Student: The target is a bacterial DUF695 domain-containing protein, or possibly one domain of it. What is the site like?

Tutor: It is an exposed β-strand edge beside a sheet face, flanked by helices and loops.

Student: The target sequence is: MNLKKEQKNNVKKKGVIGRYYQNGQPVIVSFENGLPHTRIRNKYAFLTVISWQYNGATNNGMPNEFENKKMVKFEQAIDSFFEPSENIHWAYNRTGNNLKEFIFYISSQSQFMESFNSILATHERYPIKIKFYEDPNWTELAKLIEDFKN

The starting 93-residue minibinder is: ERERDRNILVQLDFDDSDNFDPLLRFLEQLLIWIADGGLDRLSDETVEEIRDEYFGDDGRELAEEIVEKVKEALERQEENGDGDDDLKLRLRF

Co-folded model of the target and the binder:
Amino acid sequence: MNLKKEQKNNVKKKGVIGRYYQNGQPVIVSFENGLPHTRIRNKYAFLTVISWQYNGATNNGMPNEFENKKMVKFEQAIDSFFEPSENIHWAYNRTGNNLKEFIFYISSQSQFMESFNSILATHERYPIKIKFYEDPNWTELAKLIEDFKN
Amino acid sequence: ERERDRNILVQLDFDDSDNFDPLLRFLEQLLIWIADGGLDRLSDETVEEIRDEYFGDDGRELAEEIVEKVKEALERQEENGDGDDDLKLRLRF
Repeated sequence: MNLKKEQKNNVKKKGVIGRYYQNGQPVIVSFENGLPHTRIRNKYAFLTVISWQYNGATNNGMPNEFENKKMVKFEQAIDSFFEPSENIHWAYNRTGNNLKEFIFYISSQSQFMESFNSILATHERYPIKIKFYEDPNWTELAKLIEDFKN
Repeated sequence: ERERDRNILVQLDFDDSDNFDPLLRFLEQLLIWIADGGLDRLSDETVEEIRDEYFGDDGRELAEEIVEKVKEALERQEENGDGDDDLKLRLRF
């Protein structure tokens, strides 16, 4: 019947998984390899960093199986709730050197925290810290994309 | 100081964006598991557990295809004999 929205459902996306080293240990980074239009960037002007410190000593700085399963559960809860919301835009993840980070661009800190707390209300406590930064030009993701060109 | 040891392991090009997130997350998990040990970290049981986190029964065939492509790419890198476990994989869906 109505197919004018088909392009949004089938928008081509590009992703990259890369590796760099920190303190001699590998760090795996995954990111969307492209910036949205400036109008979208200005709407989602807050860089949000969720940091999860873990003990990776026995796995070359990577999370062990037990910790990683908790990280997956956490991420899927966030992704499934925010996917239908236009409140949040995923930017990248990094994992390695005893640290996993989930990085997003969001439109409102208070709305993000309200949704976040609601989603996780029935979950166990995760060892995370959340920090917000202003980045209306999305320079943090742009630098990451540039660092992995070539 | 200016030396950067950054390598692209996987490039994904999604003509149909419906599967972008689960595919990227699945690949990310595979690469985290092999980051320090190569293919030996990807037992069939480990791959199955990771796959089940991101795909239902309908996605099983796609997940198996991806695992085979990752294994083939790792074997190719080791065959080249550079002593570096760099994976370079370009996928289009």

Tutor: The structures are models, so read every effect on binding as a prediction, not a measurement. The binder's first strand pairs with target Lys13 to Arg19, while its first helix covers target Ile17, Ile28 and Trp90. Each step mutates the baseline, the best design so far.

Student: Step 1 is Ser17→Asn and Glu53→Gln. The binder's Ser17 touches target Lys13; its Glu53 touches target Val72 and has a backbone hydrogen bond with Gln76. Is this expected to enhance or reduce affinity?

Tutor: Expected to do neither, so the baseline stays. Both replacements keep those contacts, suggesting that the charge at 53 is dispensable.

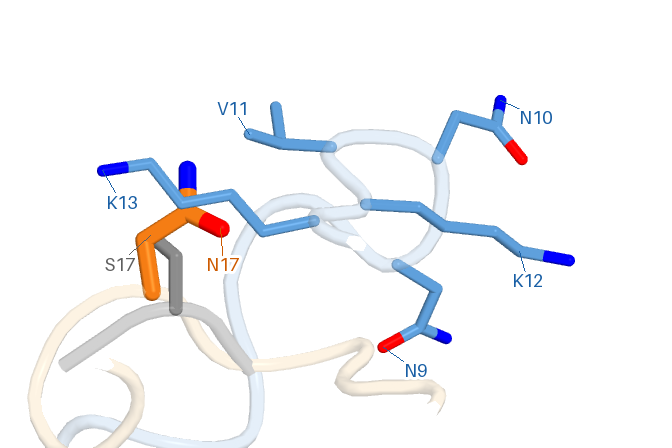
Ser17→Asn near target Val11, Lys12 and Lys13, with the old side chain gray, the new one orange and target residues blue. Only one of the repeated predictions is pictured each time, with dashes for its possible hydrogen bonds; a bond that most other predictions lack is treated as absent in the text.

Student: Step 2 is Phe20→Trp, Glu53→Phe and Tyr54→Arg. Phe20 rests against target Lys13 to Gly15, and Tyr54 grazes target Val72, Glu75 and Gln76. Does this compromise recognition?

Tutor: Yes, predicted recognition suffers. Trp20 additionally reaches target Trp90, Phe53 keeps the old contacts, and Arg54 forms a salt bridge with target Glu75. But binder Glu28 loses its bridge to target Lys100. The new side chains may disturb the helix's seating, though none can be singled out.

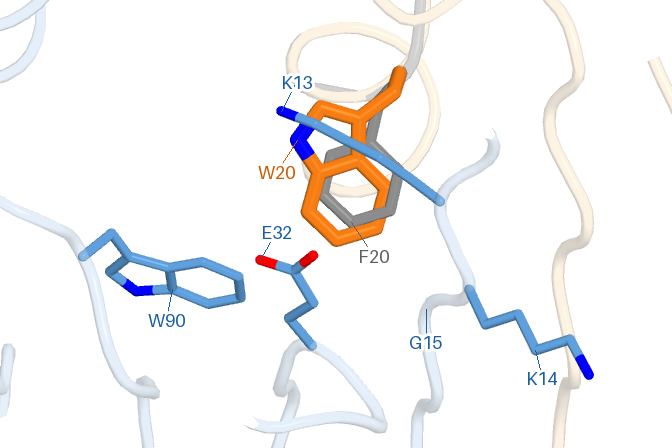
Phe20→Trp with target Lys13, Lys14, Gly15 and Trp90.

Student: Step 3 is Arg41→Lys, at a loop position without steady target contact, and Glu53→Arg, beside target Val72. Is this a poorer binder?

Tutor: No, a predicted equivalent. Lys41 stays unengaged, while Arg53 trades target Val72 for the like-charged Lys69. Position 53 seems to tolerate even charge reversal.

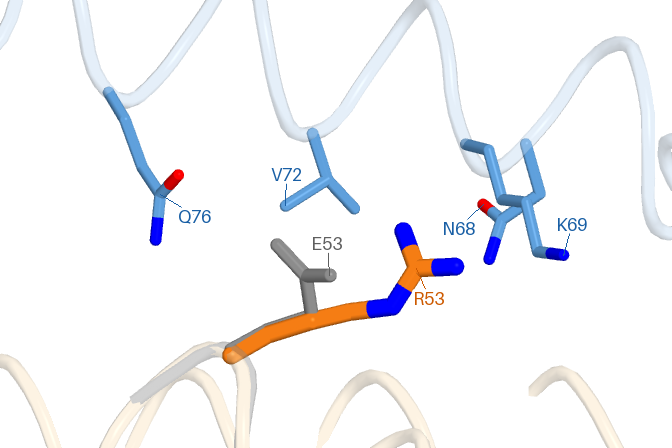
Glu53→Arg with target Lys69, Val72 and Gln76.

Student: Step 4 is Arg4→Tyr and Ile8→Val. Arg4 has no lasting target contact; Ile8 lies against target Val16 and Phe148. Does affinity go up or down, in your opinion?

Tutor: Up, by prediction, and both mutations enter the baseline. Tyr4 lies against target Tyr21, pairs with its backbone and hydrogen-bonds to the target Gly24 backbone. Val8 keeps its hydrophobic partners. Extended backbone pairing or a better fit from valine could be responsible.

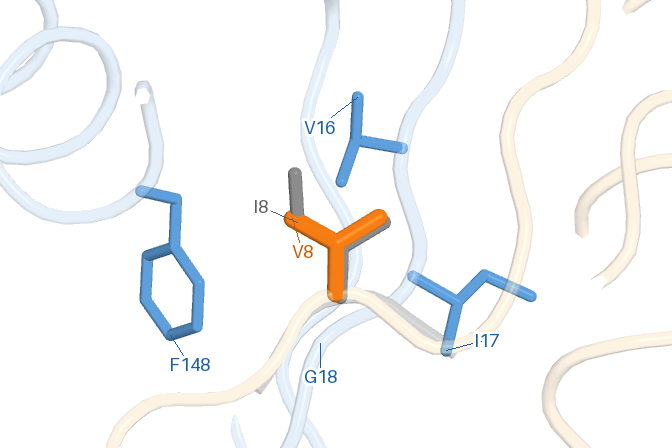
Ile8→Val with target Val16, Ile17, Gly18 and Phe148.

Student: Step 5 is Glu3→Arg and Leu12→Ile. Glu3 now touches target Tyr20, while Leu12 covers target Gly15 and pairs with its backbone. Is binding stronger?

Tutor: No, modeled binding weakens. Arg3 lets go of the target, and binder Tyr4 loses its bond to target Gly24. Ile12 keeps only the backbone pairing. A loosened N-terminus may contribute, but the mutations aren't separated here.

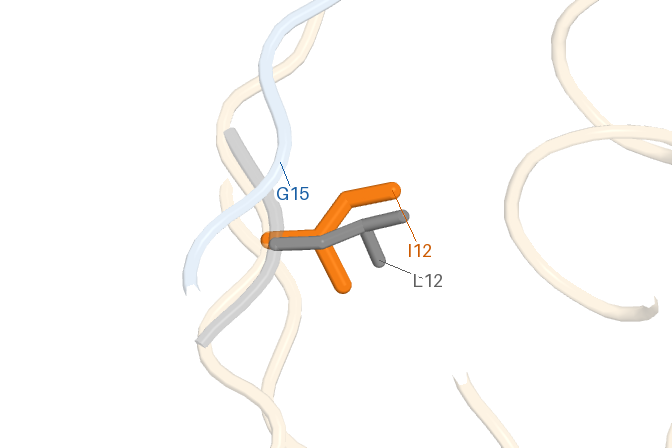
Leu12→Ile beside target Gly15.

Student: Step 6 is Val10→Ile, Phe14→Glu and Ser17→Pro. Val10 touches and pairs with target Ile17; Phe14 pairs with target Lys13, which Ser17 touches. Keep or toss?

Tutor: Either; predicted binding is unaffected, so the baseline stands. All those contacts survive. Position 14 binds through its backbone, which probably explains why an acid can replace a ring.

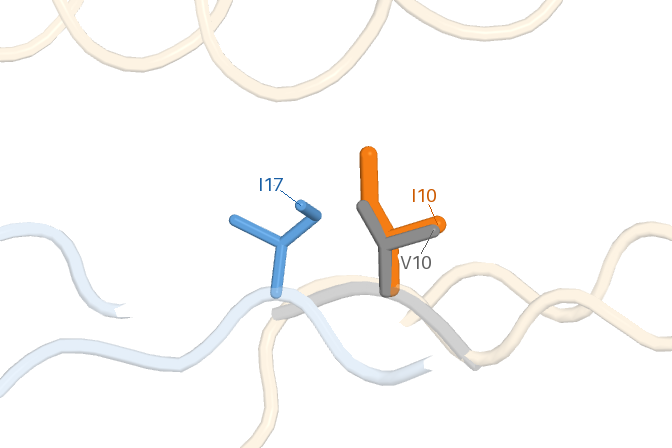
Val10→Ile beside target Ile17.

Student: Step 7 is Leu12→Trp over target Gly15, Phe14→Glu at target Lys13, and Arg25→Met. Arg25 forms salt bridges with target Glu75 and Asp79. Enhancing or reducing?

Tutor: Expected to be reducing. The strand stays paired, and Met25 still touches target Glu75, but it is uncharged and the bridges vanish. Since Glu14 was tolerated before, the lost charge or the bulk of Trp12 is the likelier cause.

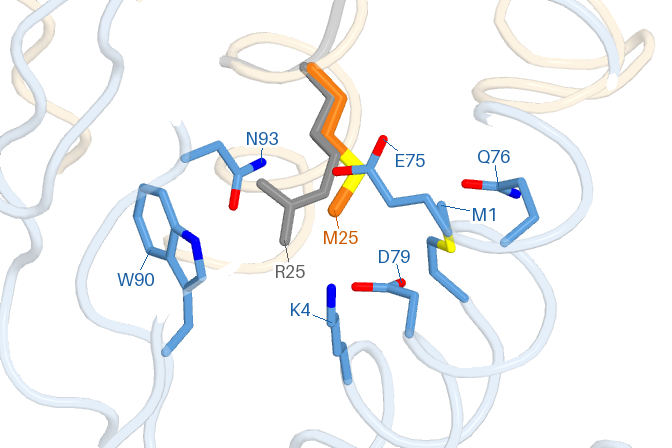
Arg25→Met with target Glu75, Gln76, Asp79 and Trp90.

Student: Step 8 is Arg2→Leu, Tyr4→His and Glu53→Gln. Arg2 skims target Tyr21 to Asn23, Tyr4 grips target Tyr21, and Glu53 meets target Val72 and Gln76. Is recognition compromised?

Tutor: No, it is predicted to be unaffected. Leu2 remains marginal, Gln53 keeps the old contacts, and His4 only brushes target Tyr20 and Tyr21. Tyr4's contacts therefore look inessential, which cautions against crediting them for step 4.

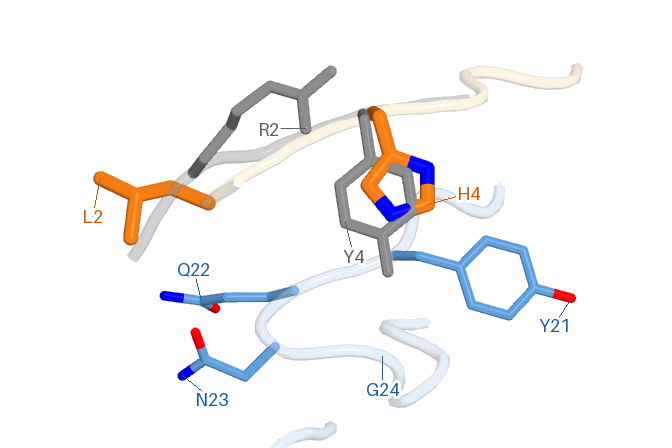
Tyr4→His and Arg2→Leu with target Tyr21, Gln22, Asn23 and Gly24.

Student: Step 9 is Glu1→Ser and Leu12→Ile. Glu1 has a backbone hydrogen bond with target Gln22, and Leu12 covers target Gly15. A poorer binder?

Tutor: No, an equivalent one in the models. Ser1 hydrogen-bonds to target Gln22 and Asn23, and Ile12 again keeps just its backbone pairing. That points toward Glu3→Arg in step 5, unless Ser1 is masking a cost.

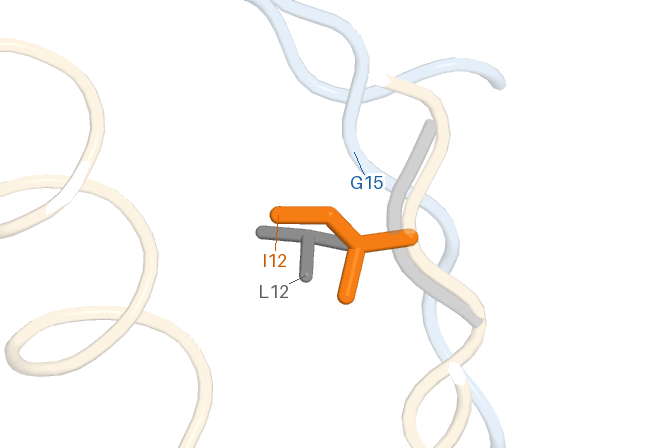
Leu12→Ile next to target Gly15.

Student: Step 10 is Leu9→Asp and Asp13→Gln. Leu9 pairs with target Ile17 and lies across Gly18 and Arg19; Asp13 touches target Lys14. Which way would you say affinity moves?

Tutor: Down, computationally. Asp9 forms a salt bridge with target Arg19 and pairs with that residue instead of Ile17, while Gln13 moves to target Val16. Binder Tyr4 loses target Tyr21. The strand appears to slip out of register, perhaps because aspartate suits strands poorly and cannot replace leucine's nonpolar surface.

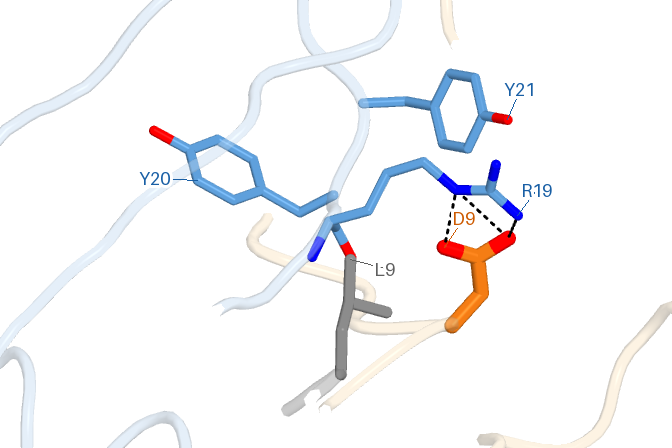
Leu9→Asp with target Arg19, Tyr20 and Tyr21, the old binder laid onto the new pose.

Student: Step 11 is Asn7→Leu, Val8→Tyr and Gln29→Tyr. Asn7 pairs with target Arg19, Val8 nestles against target Val16 and Phe148, and Gln29 hydrogen-bonds to target Asn68. Does stronger binding result?

Tutor: No, predicted binding weakens sharply. Tyr29 lies against target Asn68 and Val72, but Leu7 loses the backbone pairing and Tyr8 hardly reaches the target. Tyrosine may be too large for a spot that accepts valine and isoleucine, although all three mutations remain suspects.

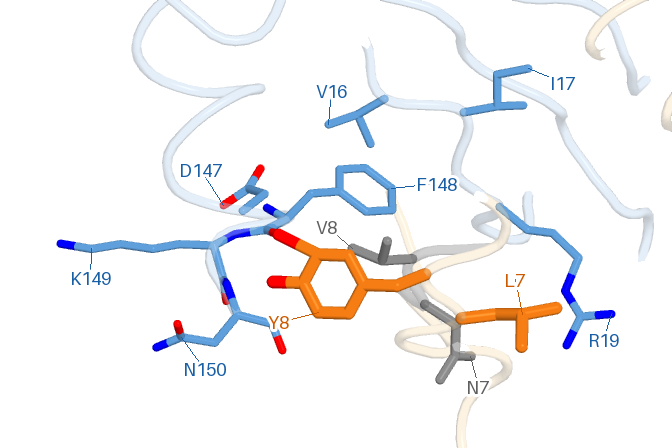
Val8→Tyr and Asn7→Leu with target Val16, Ile17, Arg19 and Phe148.

Student: Step 12 is Asn7→Ser, Asp36→Ala and Leu74→Phe. Asn7 pairs with target Arg19, Asp36 touches target Asn59, and Leu74 has no steady target contact. Keep or toss?

Tutor: Keep; predicted binding improves, and all three join the baseline. Ser7 preserves the pairing, and Phe74 stays off the interface. Ala36 and binder Ile32 meet target Met62, while binder Ala35 gains target Ile28 and a backbone hydrogen bond with Asn60. Removing a charge beside methionine plausibly lets the helix settle, but that mutation isn't isolated.

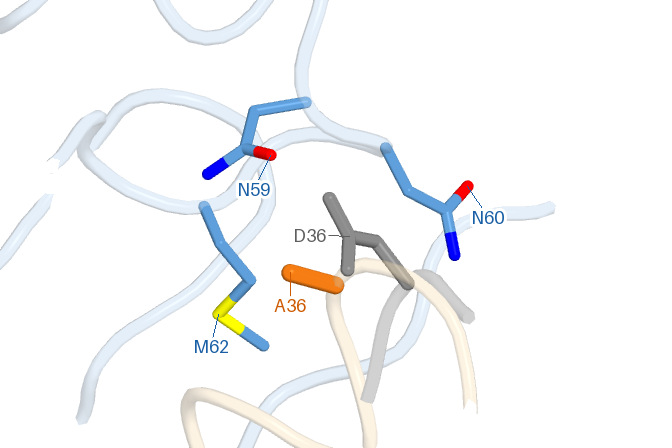
Asp36→Ala with target Asn59, Asn60 and Met62.

Student: Step 13 is Gln11→Arg and Phe14→Glu. Gln11 grazes target Gly15 and Val16, and Phe14 pairs with target Lys13. Should this enhance or reduce affinity?

Tutor: Neither is expected. Glu14 stays paired, and Arg11 hydrogen-bonds to the target Lys149 backbone. Binder Glu28 loses its bridge to target Lys100, so that loss alone may not explain step 2.

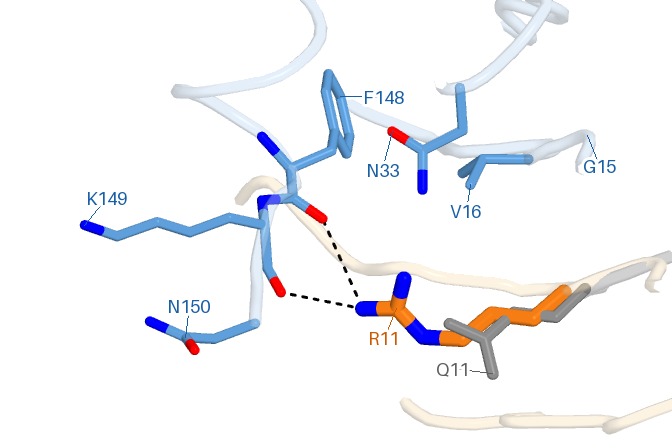
Gln11→Arg with target Gly15, Val16, Phe148 and Lys149.

Student: Step 14 is Arg6→Lys, Phe20→Asn and Tyr54→Leu. Arg6 touches target Phe148 and forms a salt bridge with Asp147. Phe20 covers target Lys13 to Gly15, and Tyr54 skirts the target helix. Does recognition suffer?

Tutor: Yes, it is predicted to. Lys6 keeps the bridge and Leu54 remains peripheral, but Asn20 loses steady contact. Phenylalanine may be the size that fits, with asparagine too small and polar and tryptophan too large. However, both variants also replaced Tyr54.

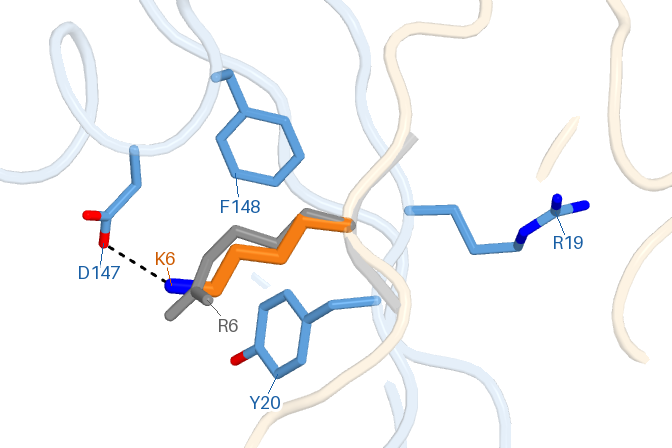
Arg6→Lys with target Arg19, Tyr20, Asp147 and Phe148.

Student: Step 15 is Arg6→Pro, beside target Asp147 and Phe148, and Val10→Ile, against target Ile17. Is this variant a poorer binder?

Tutor: No, it is modeled as equivalent. Ile10 keeps valine's contacts, and Pro6 touches both neighbors without the salt bridge. Binder Tyr4 shifts from target Tyr21 to Tyr20 and hydrogen-bonds to Asp147, possibly compensating.

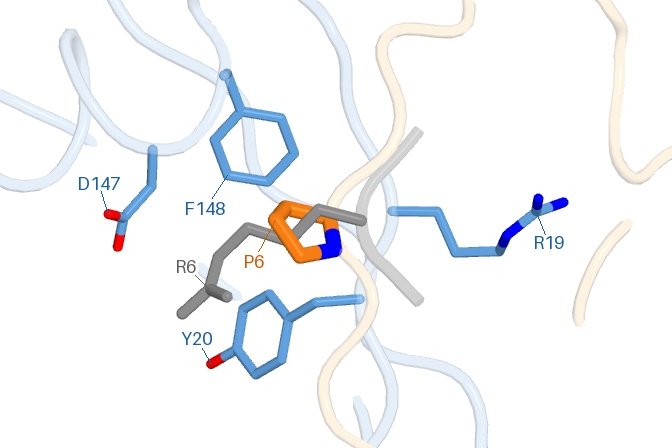
Arg6→Pro with target Arg19, Tyr20, Asp147 and Phe148.

Student: Step 16 repeats Arg6→Pro and Val10→Ile, adding Glu53→Thr where glutamate meets target Val72 and Gln76. Up or down, in your view?

Tutor: Neither direction, the predictions suggest. The N-terminus rearranges as before. The shorter Thr53 loses target Val72 but keeps the backbone bond with Gln76, so the Val72 contact seems to add little.

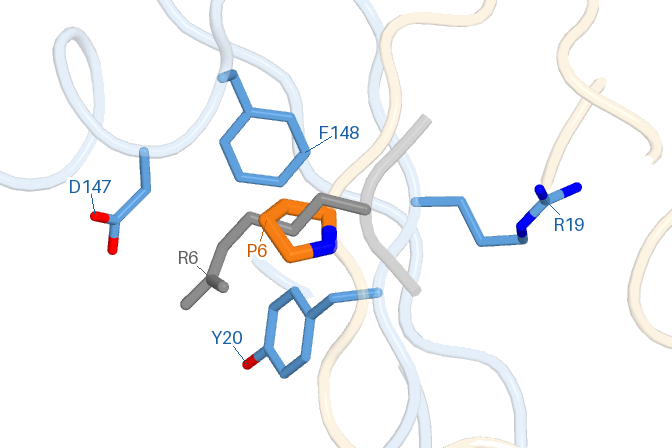
Arg6→Pro near target Tyr20, Asp147 and Phe148.

Student: Step 17 is Val10→Ile, against target Ile17, and Asp84→Pro, at a loop position without steady target contact. Does binding strengthen?

Tutor: No, computed binding matches the baseline. Ile10 holds its contacts. Pro84 gains a backbone hydrogen bond with target Arg19, and binder Asp85 forms a salt bridge there. The contacts don't explain why this brings no gain.

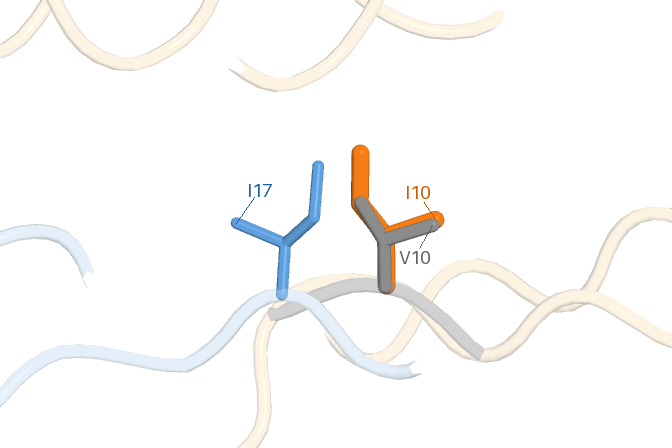
Val10→Ile next to target Ile17.

Student: Step 18 combines Arg6→Pro, Val10→Ile and Phe14→Glu, whose old residues meet target Asp147, Ile17 and Lys13, respectively. Keep or toss?

Tutor: Either; predicted binding is unchanged, and the baseline remains. Pro6 again gives up the salt bridge, Ile10 keeps only its backbone pairing, and Glu14 adds contacts with target Lys12 and Lys13. The preserved register probably matters more than these side chains.

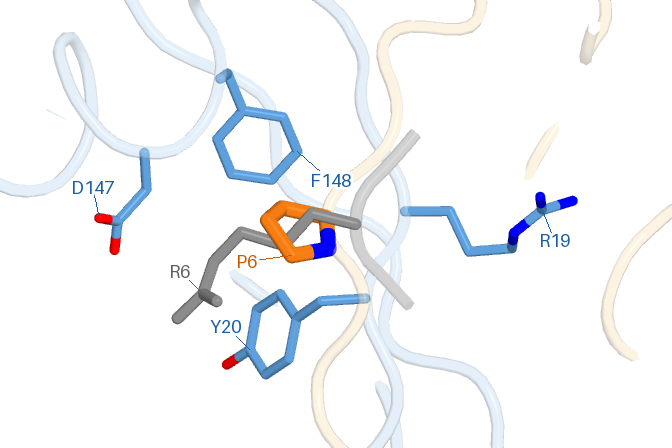
Arg6→Pro beside target Arg19, Asp147 and Phe148.

Student: Which design comes out best overall?

Tutor: The one from step 12, carrying Arg4→Tyr, Ile8→Val, Asn7→Ser, Asp36→Ala and Leu74→Phe. It is predicted to bind better than the start, with a confidently modeled interface.

Its sequence is: EREYDRSVLVQLDFDDSDNFDPLLRFLEQLLIWIAAGGLDRLSDETVEEIRDEYFGDDGRELAEEIVEKVKEAFERQEENGDGDDDLKLRLRF

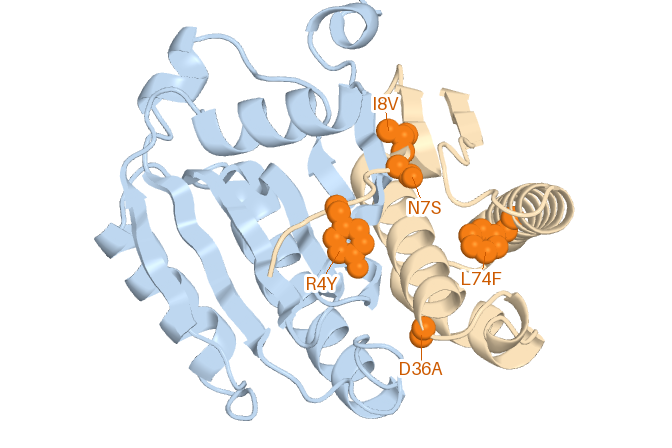
The final complex, with the target pale blue, the binder pale orange and side chains that differ from the start as orange spheres.

Student: So what does this target want from a binder?

Tutor: The predictions favor a strand, binder positions 7 to 14, paired in register with target Lys13 to Arg19. They favor a small polar residue at 7, a compact hydrophobe at 8 against target Val16 and Phe148, leucine at 9, and valine or isoleucine at 10.

On the helix, they favor Phe20 over target Gly15, Arg25 facing target Glu75 and Asp79, and alanine at 36 beside target Met62. Binder Leu24, Leu31 and Ile32 supply nonpolar contacts but were never varied. Binder positions 6, 14, 17 and 53 accept varied side chains.

Because mutations came in groups, these preferences are inferences. The predictions disfavor bulky rings at 8 or 12, aspartate at 9, arginine at 3, replacing Phe20 together with Tyr54, and removing the charge at 25.